The binder covers a mostly helical surface on carbonic anhydrase from Tepidicaulis, a member of the enzyme family that interconverts carbon dioxide and bicarbonate. Both the structures and the verdicts on binding here are computed, the verdicts from a predicted score for the interface; nothing is measured.

Target, carbonic anhydrase: MADNSAEMAHLLAGYKRFREGTYAQNQERFESLASAQSPKAAIVCCCDSRADPSMILDVNPGELFVIRNVANLVPPYETDGAYHGTSAALEFAVEGLHIKDIIVMGHARCGGINALYENAPKGHKRGFVGQWMNIATELALFIRRQYAHETPEKQRDRLERESVLASIDRLKTFPFVEAALKEGRLRLHAWFFDIGNGILLAYDEQAEDYRPVDLPG
Starting binder: MDELDRFYRNEDLIRFFRRLLRYFYEFRRDNGGSEDEEEFFEYLRRLQPDSDDFRKYRLFAIFFFENRR

Predicted structure:
């Protein structure tokens, strides 16, 4: 066996605990999942290690269809023939799995949003991340202008939350999402996780603001 | 410039700006990838937003295209 670093050995010890605990105790569920999946919802969230939706929502295996990317962005609909990982996952979720709920979840202190805010006026660096962040450059510039009287910190906080809503708007540019919404087969949700307080917020259209989620029971 | 600054100071326009962005993406999708400013302006006019909102959309369209140059 190849020698593993302490970091890799730590991860494999976690796998051992999973195999001997969770998997062994839920073997029938995992065997059922081997033949099919039926997630309760799809979620677009940041790849930030602090924003893992399966952990935050304490999901059981197979309950959540997870799409992760830098800054939890949904790109606009494009048919340019390029590789579109987030868009492909969304199509599979809606058309292939018939998922009825799509969540876009942002999070506090997002490094990607901070970089977006700082770099929008002067241009993002070349590369995949820079090109990806251009999805939201106009929004960042607008927030800097609209709220110029506020501190940069307040403007970044607004951008973190508004970016989620902008991603919801971009979801609506996908024809298969538009069709599902019009037919009542799909609902969209804007969520925001504040790791500093462990609080999950959901955007309330009537209040026009994020509110703590209602806890069941 | 002064007109835009006064307008922004007196009214929170973030929701209208997000709507403008969505309209732009739909325009581009439905018009062969066009990003032409005058074509987009005509697109907005045909949507016939509330008459009170049309000026807001026009001002935001100007802002949007200036920042893309």
């Amino acid at each position: 066996m190849a020698d593993n670093s302490a970091e890799m050995a730590h991860l494999l010890a976690g796998y051992k605990r999973f195999r001997e605990g969770t998997y062994a105790q839920n073997q029938e569920r995992f065997e059922s999942l081997a033949s099919a999946q039926s997630p309760k919802a799809a979620i677009v969230c940041c790849c930030d290690s602090r924003a893992d939706p399966s952990m935050i929502l304490d999901v059981n295996p197979g309950e959540l269809f997870v799409i992760r990317n830098v800054a939890n962005l949904v790109p606009p609909y494009e048919t340019d023939g390029a590789y579109h990982g987030t868009s492909a996952a969304l199509e599979f979720a809606v058309e292939g799995l018939h998922i009825k709920d799509i969540i876009v979840m942002g999070h506090a202190r997002c490094g990607g949003i901070n970089a977006l805010y700082e770099n929008a006026p002067k241009g993002h660096k070349r590369g995949f991340v820079g090109q990806w962040m251009n999805i939201a450059t106009e929004l960042a510039l607008f927030i800097r202008r609209q709220y110029a009287h506020e501190t940069p910190e307040k403007q970044r906080d607004r951008l973190e939350r508004e970016s989620v809503l902008a991603s919801i708007d971009r979801l609506k540019t996908f024809p298969f999402v538009e069709a599902a919404l019009k037919e009542g087969r799909l609902r969209l949700h804007a969520w925001f996780f504040d790791i500093g307080n462990g609080i999950l917020l959901a955007y309330d259209e009537q209040a026009e603001d994020y509110r703590p989620v209602d806890l069941p029971g | 410039m002064d007109e835009l600054d006064r307008f922004y100071r007196n009214e929170d326009l973030i929701r209208f700006f997000r709507r403008l962005l969505r309209y732009f993406y739909e325009f581009r999708r439905d018009n062969g990838g066009s990003e032409d400013e005058e074509e987009f302006f005509e697109y907005l006019r045909r949507l016939q937003p509330d008459s009170d909102d049309f000026r807001k959309y026009r001002l935001f369209a100007i802002f949007f295209f200036e920042n893309r140059r």

The target offers a greasy patch around Leu141, Phe142 and Ile143, with charged residues around it: Glu138, Arg145, Glu162, Asp169, Lys172 and Glu178. Loop residues Pro76, Tyr77 and Glu78 lie at one edge. The starting binder meets this surface mainly with two helices. Helix 2 brings Ile14 and Phe17 to the greasy patch and arginines 15, 18, 28 and 29 to target acids. Helix 4 adds Phe60, Phe63 and Phe64. The starting binder is the first running best, and an edit is carried forward only when its mutant replaces the running best.

**Mutant 1: positions 15 and 64**

Problem: Determine whether predicted binding rises after two edits to the binder, arginine 15 to histidine on helix 2 and phenylalanine 64 to asparagine on helix 4.

Solution: No, it is predicted to fall, so the running best stays. Arg15 forms a salt bridge with target Glu208; His15 only grazes Glu208 and Tyr203. Phe64 rests on Glu138, and Asn64 hardly reaches it. Lost charge pairing and lost bulk may both contribute, but the pair cannot be separated.

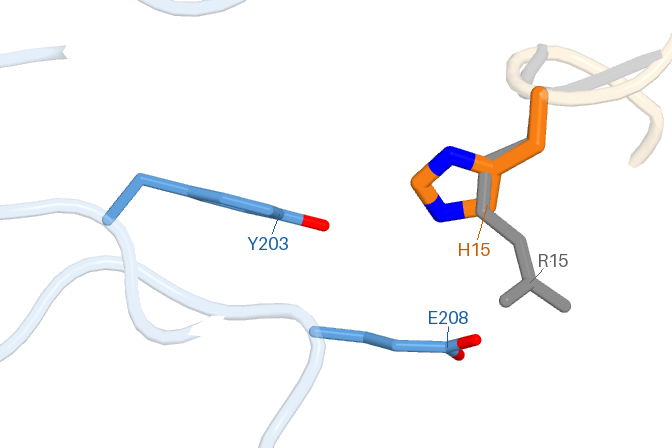
Old side chain gray, new one orange, target blue: arginine 15 to histidine, near target Tyr203 and Glu208. The close-ups each come from a single predicted structure, whose polar contacts are dashed; the text follows the consensus of the predictions, so the two can differ.

**Mutant 2: positions 11, 13, 14 and 17**

Problem: How should a mutant with four helix 2 edits rank against the running best: glutamate 11 to aspartate, leucine 13 to phenylalanine, isoleucine 14 to leucine and phenylalanine 17 to methionine?

Solution: Far below it, by prediction, and none is kept. Position 11 loses its backbone hydrogen bond to Gln146. Phe13 gains contact with Gln146, while Leu14 swaps Phe142 for Tyr147. Met17 keeps Phe142 but loses Glu138. A poorer fit on the greasy patch is a plausible reason, though no single edit can be blamed.

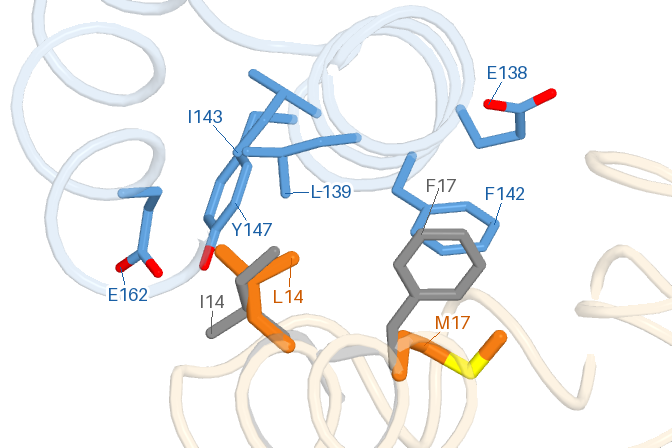
Isoleucine 14 to leucine and phenylalanine 17 to methionine, with target Glu138, Leu139, Phe142, Ile143, Tyr147 and Glu162.

**Mutant 3: position 60**

Problem: What happens to predicted binding when the binder carries phenylalanine 60 to alanine, on helix 4?

Solution: Binding probably improves, and this mutant becomes the running best. Phe60 lies against target Phe142, and Ala60 touches nothing steadily. Elsewhere, Leu13 gains Phe142 and Arg22 gains Asp169, while Arg68 loses its packing against Glu138. These contacts don't clearly explain the gain.

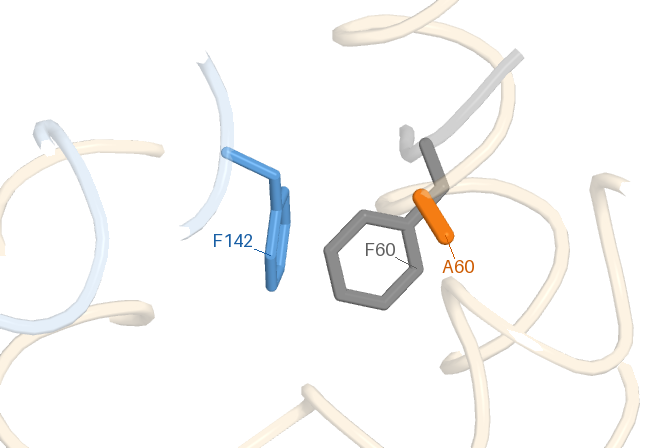
Phenylalanine 60 to alanine, with target Phe142.

**Mutant 4: position 26**

Problem: Does glutamate 26 to leucine, on helix 2, strengthen the binder's predicted hold on the target?

Solution: No, binding is expected to stay about the same, and the edit is dropped. Glu26 sits near target Glu178, an unfavorable pairing of like charges. Leu26 leans on Thr173 instead, and Arg22 gains a salt bridge with Asp169. Those apparent benefits bring no predicted gain, which suggests that this position matters little.

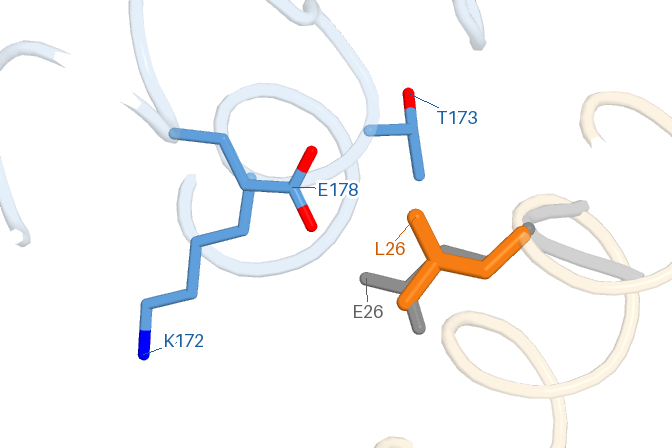
Glutamate 26 to leucine, with target Lys172, Thr173 and Glu178.

**Mutant 5: positions 12 and 26**

Problem: Determine whether predicted binding rises after aspartate 12 to tyrosine and glutamate 26 to aspartate, both on helix 2.

Solution: No, it falls, by prediction, and the running best stands. Asp12 hydrogen-bonds to target Tyr147; Tyr12 loses that and merely skims Glu208. Asp26 has only a faint contact with Thr173. Tyr8 and Glu11 also lose backbone hydrogen bonds to Gln146. The larger side chain at 12 may disturb this end of the interface, but the edits are not tested apart.

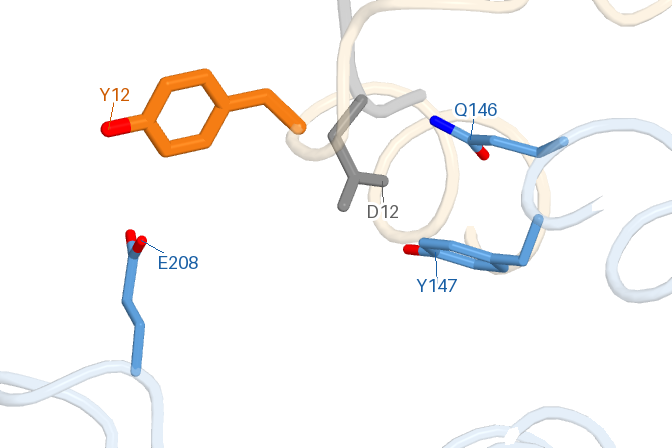
Aspartate 12 to tyrosine, with target Gln146, Tyr147 and Glu208.

**Mutant 6: position 8**

Problem: How should the mutant with tyrosine 8 to alanine, in a loop of the binder, rank against the running best?

Solution: About level with it, by prediction, so the edit is not kept. Tyr8 touches target Phe142 and Arg145, and its backbone hydrogen-bonds to Gln146. Ala8 gives up the first two contacts but keeps the backbone bond, which doesn't depend on the side chain. The tyrosine ring therefore seems dispensable.

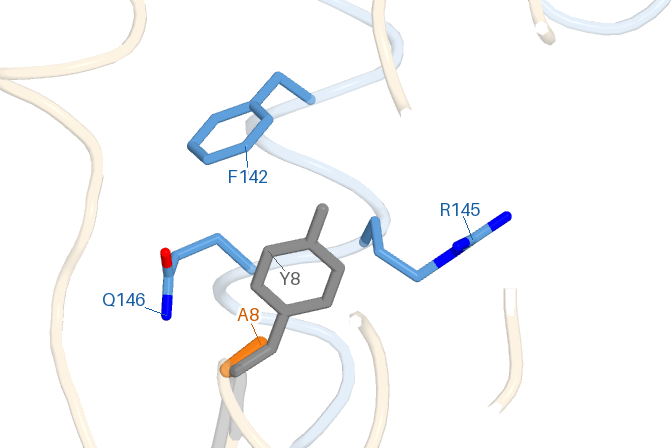
Tyrosine 8 to alanine, with target Phe142, Arg145 and Gln146.

**Mutant 7: positions 11, 12, 25 and 64**

Problem: What happens to predicted binding when the binder carries glutamate 11 to arginine, aspartate 12 to phenylalanine and tyrosine 25 to phenylalanine on helix 2, plus phenylalanine 64 to isoleucine on helix 4?

Solution: Binding probably deteriorates, and all four edits are dropped. Arg11 and Phe12 make no steady contact, so the hydrogen bonds to Gln146 and Tyr147 go. Phe25 keeps Pro76 and Arg170 but loses Thr173, and Ile64 only lightly meets Glu138. Lost polar contacts may matter here; the blame cannot be divided.

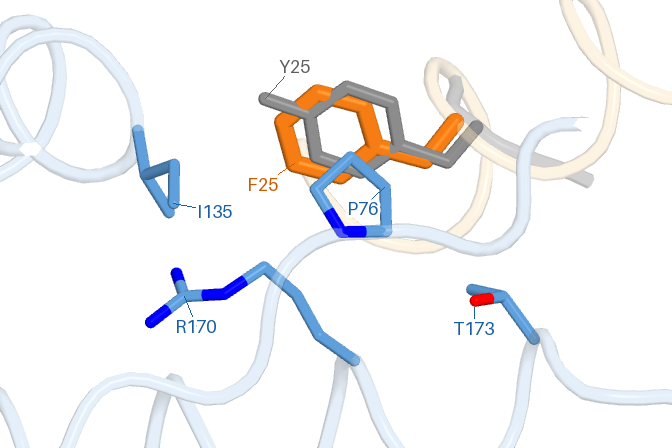
Tyrosine 25 to phenylalanine, with target Pro76, Ile135, Arg170 and Thr173.

**Mutant 8: position 63**

Problem: Does phenylalanine 63 to leucine, on helix 4, strengthen predicted binding?

Solution: No, binding is predicted to get weaker, and Phe63 stays. Phe63 covers target Leu141, Phe142 and Arg145. Leu63 keeps the last two but loses Leu141. This edit stands alone, so the drop belongs to it; the smaller side chain, without an aromatic ring, probably covers the patch less well.

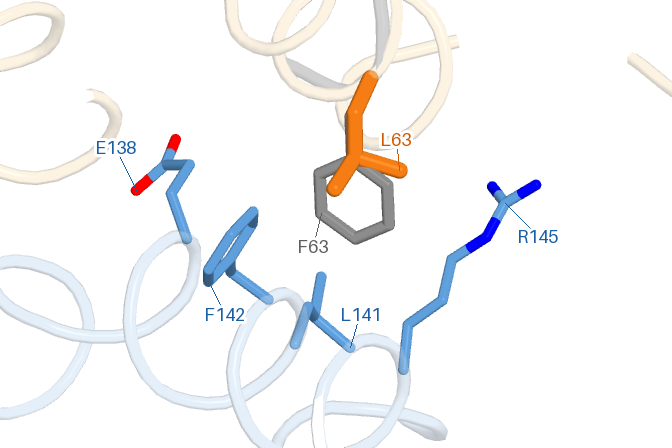
Phenylalanine 63 to leucine, with target Glu138, Leu141, Phe142 and Arg145.

**Mutant 9: positions 12 and 21**

Problem: Determine whether predicted binding rises after aspartate 12 to histidine and leucine 21 to arginine, both on helix 2.

Solution: No, it falls a long way, by prediction, and neither edit is kept. His12 loses the hydrogen bond to Tyr147. Arg21 gains a salt bridge with Glu138 and a hydrogen bond to the backbone of Ile135, but it also comes near Arg170, another positive charge. Arg28 loses its salt bridge with Glu78, and Arg29 its contact with Tyr77. The new bonds apparently don't repay these losses.

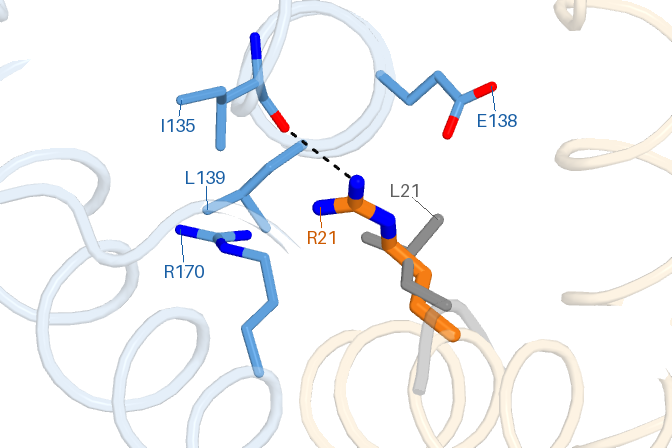
Leucine 21 to arginine, with target Ile135, Glu138, Leu139 and Arg170.

**Mutant 10: position 1**

Problem: How should the mutant with methionine 1 to isoleucine, at the start of the binder, rank against the running best?

Solution: Roughly level, by prediction, and the methionine stays. In this running best Met1 has no steady contact with the target, and Ile1 only just meets Arg145. One greasy residue replaces another where little is at stake.

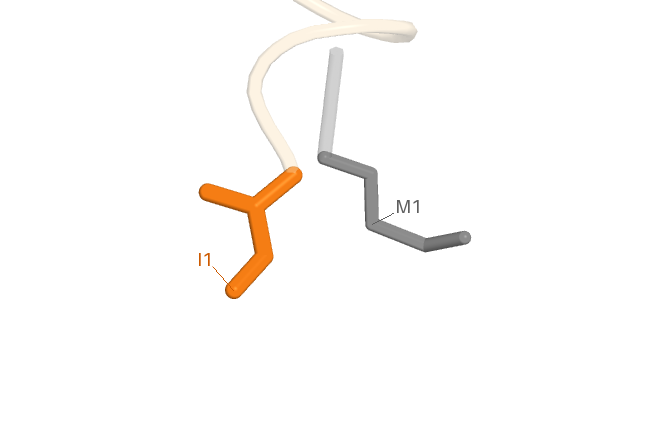
Methionine 1 to isoleucine, with no target residue close enough to be drawn.

**Mutant 11: positions 14 and 17**

Problem: What happens to predicted binding when the binder carries isoleucine 14 to valine and phenylalanine 17 to asparagine, both on helix 2?

Solution: Binding probably deteriorates badly, and the running best stands. Val14 keeps all of Ile14's contacts and adds Tyr147. Phe17 touches Glu138, Leu139 and Phe142, whereas Asn17 retains only Phe142. A small polar side chain suits a greasy patch poorly, which may explain much of the fall, though the edits come together.

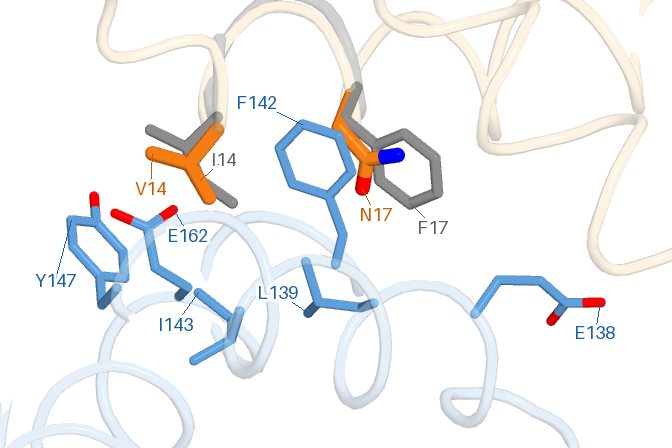
Isoleucine 14 to valine and phenylalanine 17 to asparagine, with target Glu138, Leu139, Phe142, Ile143, Tyr147 and Glu162.

**Mutant 12: positions 19, 21, 60 and 63**

Problem: Does the binder gain predicted strength from arginine 19 to glutamate and leucine 21 to methionine on helix 2, with alanine 60 to leucine and phenylalanine 63 to tryptophan on helix 4?

Solution: Yes, binding is predicted to strengthen, and all four edits are carried forward. Leu60 regains target Phe142, and Trp63 keeps Leu141, Phe142 and Arg145. Residues 19 and 21 have only slight contacts before and after. Tyr8 loses its contacts, including the backbone hydrogen bond to Gln146. Added greasy surface on helix 4 may help, but the credit is shared.

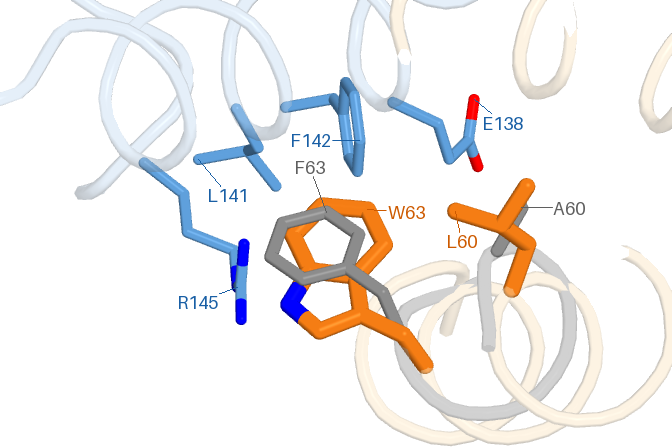
Phenylalanine 63 to tryptophan and alanine 60 to leucine, with target Glu138, Leu141, Phe142 and Arg145.

**Mutant 13: position 63**

Problem: Determine whether predicted binding rises after tryptophan 63 to lysine, on helix 4.

Solution: No, it is predicted to fall, and Trp63 stays. Trp63 spans Leu141, Phe142 and Arg145; Lys63 has only a weak contact with Arg145. Asp5 and Asn10 gain hydrogen bonds to Gln146, yet the mutant still ranks lower. A positive charge beside an arginine and a greasy patch is a likely mismatch.

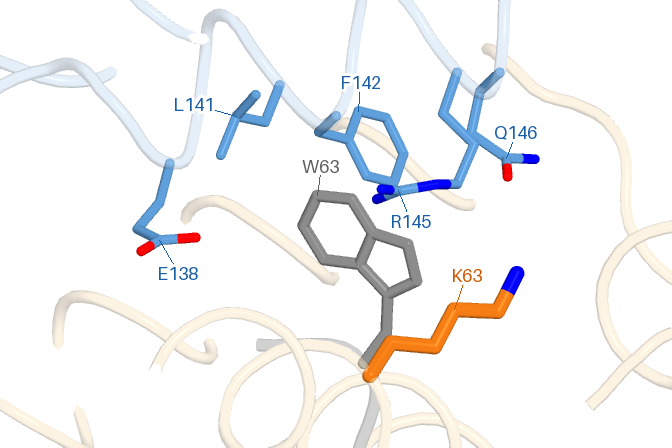
Tryptophan 63 to lysine, with target Glu138, Leu141, Phe142, Arg145 and Gln146.

**Mutant 14: position 26**

Problem: How should glutamate 26 to leucine rank when tried again on helix 2 of the new running best?

Solution: About level, by prediction, so glutamate stays. Both side chains rest on target Thr173, which fits the lack of change. Position 26 again looks tolerant.

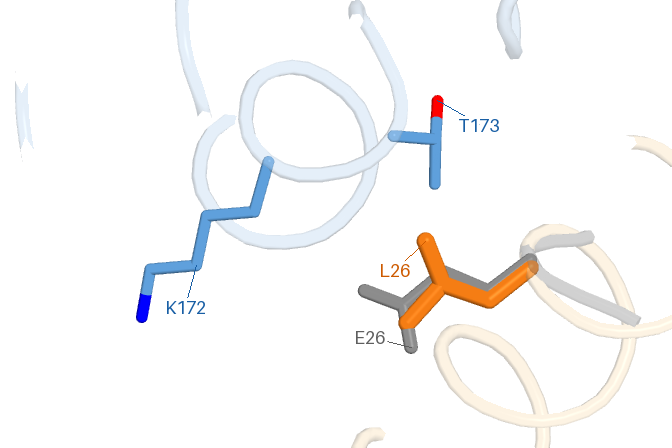
Glutamate 26 to leucine, with target Lys172 and Thr173.

**Mutant 15: positions 14 and 65**

Problem: What happens to predicted binding when the binder carries isoleucine 14 to methionine on helix 2 and phenylalanine 65 to isoleucine on helix 4?

Solution: Binding probably improves, and both edits join the running best. Met14 keeps Phe142, Ile143 and Glu162 and adds Tyr147. Position 65 has no steady target contact either way. Met1 gains Phe142 and Arg145, while Glu11 and Asp12 lose their hydrogen bonds. Met14's longer, flexible side chain may help, but the edits are not separated.

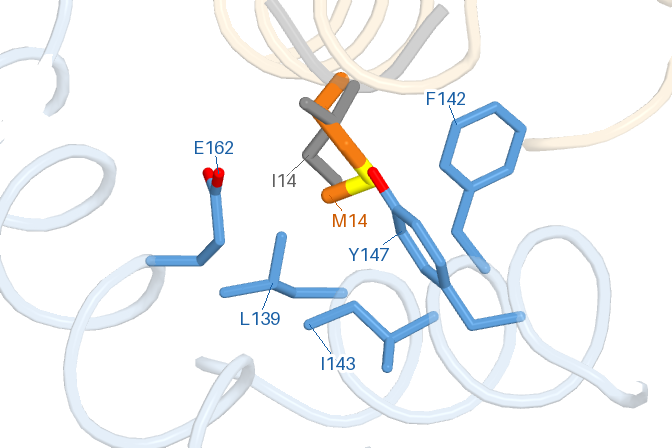
Isoleucine 14 to methionine, with target Leu139, Phe142, Ile143, Tyr147 and Glu162.

**Mutant 16: position 63**

Problem: Does tryptophan 63 to phenylalanine, on helix 4, strengthen predicted binding?

Solution: No, binding is expected to stay about the same, and tryptophan is kept. Both rings cover Leu141, Phe142 and Arg145, so either aromatic side chain seems to serve.

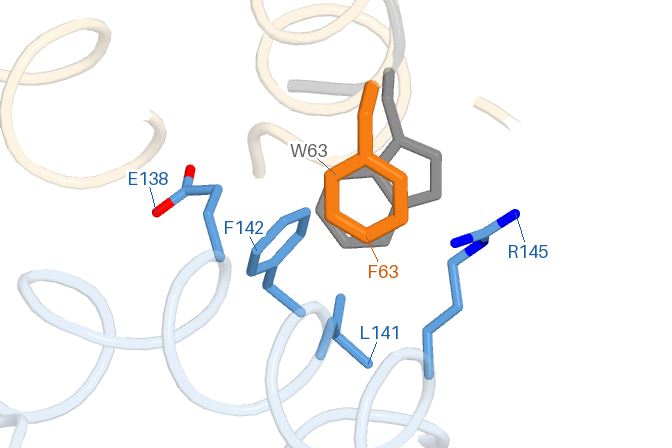
Tryptophan 63 to phenylalanine, with target Glu138, Leu141, Phe142 and Arg145.

**The overall best**

The overall best is the mutant with methionine 14 and isoleucine 65. It also carries glutamate 19, methionine 21, leucine 60 and tryptophan 63, and it is predicted to bind far better than the starting binder.

Final binder: MDELDRFYRNEDLMRFFRELMRYFYEFRRDNGGSEDEEEFFEYLRRLQPDSDDFRKYRLLAIWFIENRR

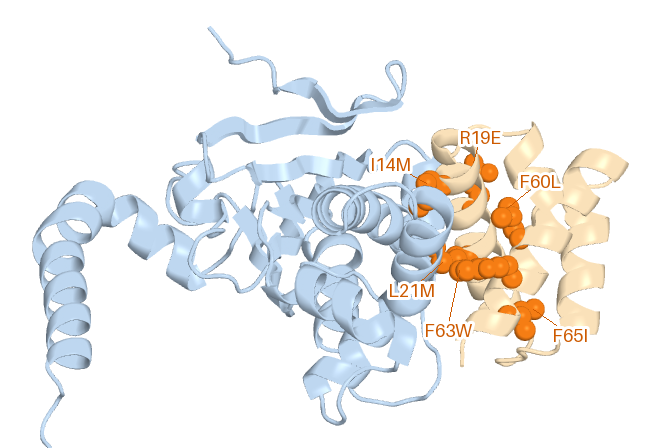
The whole final complex, target pale blue and binder pale orange, with side chains that differ from the start as orange spheres.

**What this target wants from a binder**

The predictions favor a greasy core over Leu141, Phe142 and Ile143. Position 63 is the clearest case: phenylalanine and tryptophan rank level, while leucine and lysine each do worse alone. Position 17 probably wants its phenylalanine, since both mutants that change it fall far, though always alongside other edits. At position 14 methionine appears in a winning pair, and leucine and valine in losing groups. Position 60 is less clear: alanine beats phenylalanine, and leucine then arrives within a winning group.

Around that core, the final model pairs Arg18 with Glu162 and Asp169, Arg28 with Glu78, Arg29 with Glu178 and Arg68 with Glu138. These arginines are never edited, so their value is inferred from contacts alone. Aspartate 12 is best left in place, as every group that replaces it ranks lower, although its hydrogen bond to Tyr147 is absent from the final model. Positions 1, 8 and 26 tolerate the single changes tried. What the predictions advise against is a lysine at 63, and probably a polar residue at 17 or an arginine at 21, near Arg170.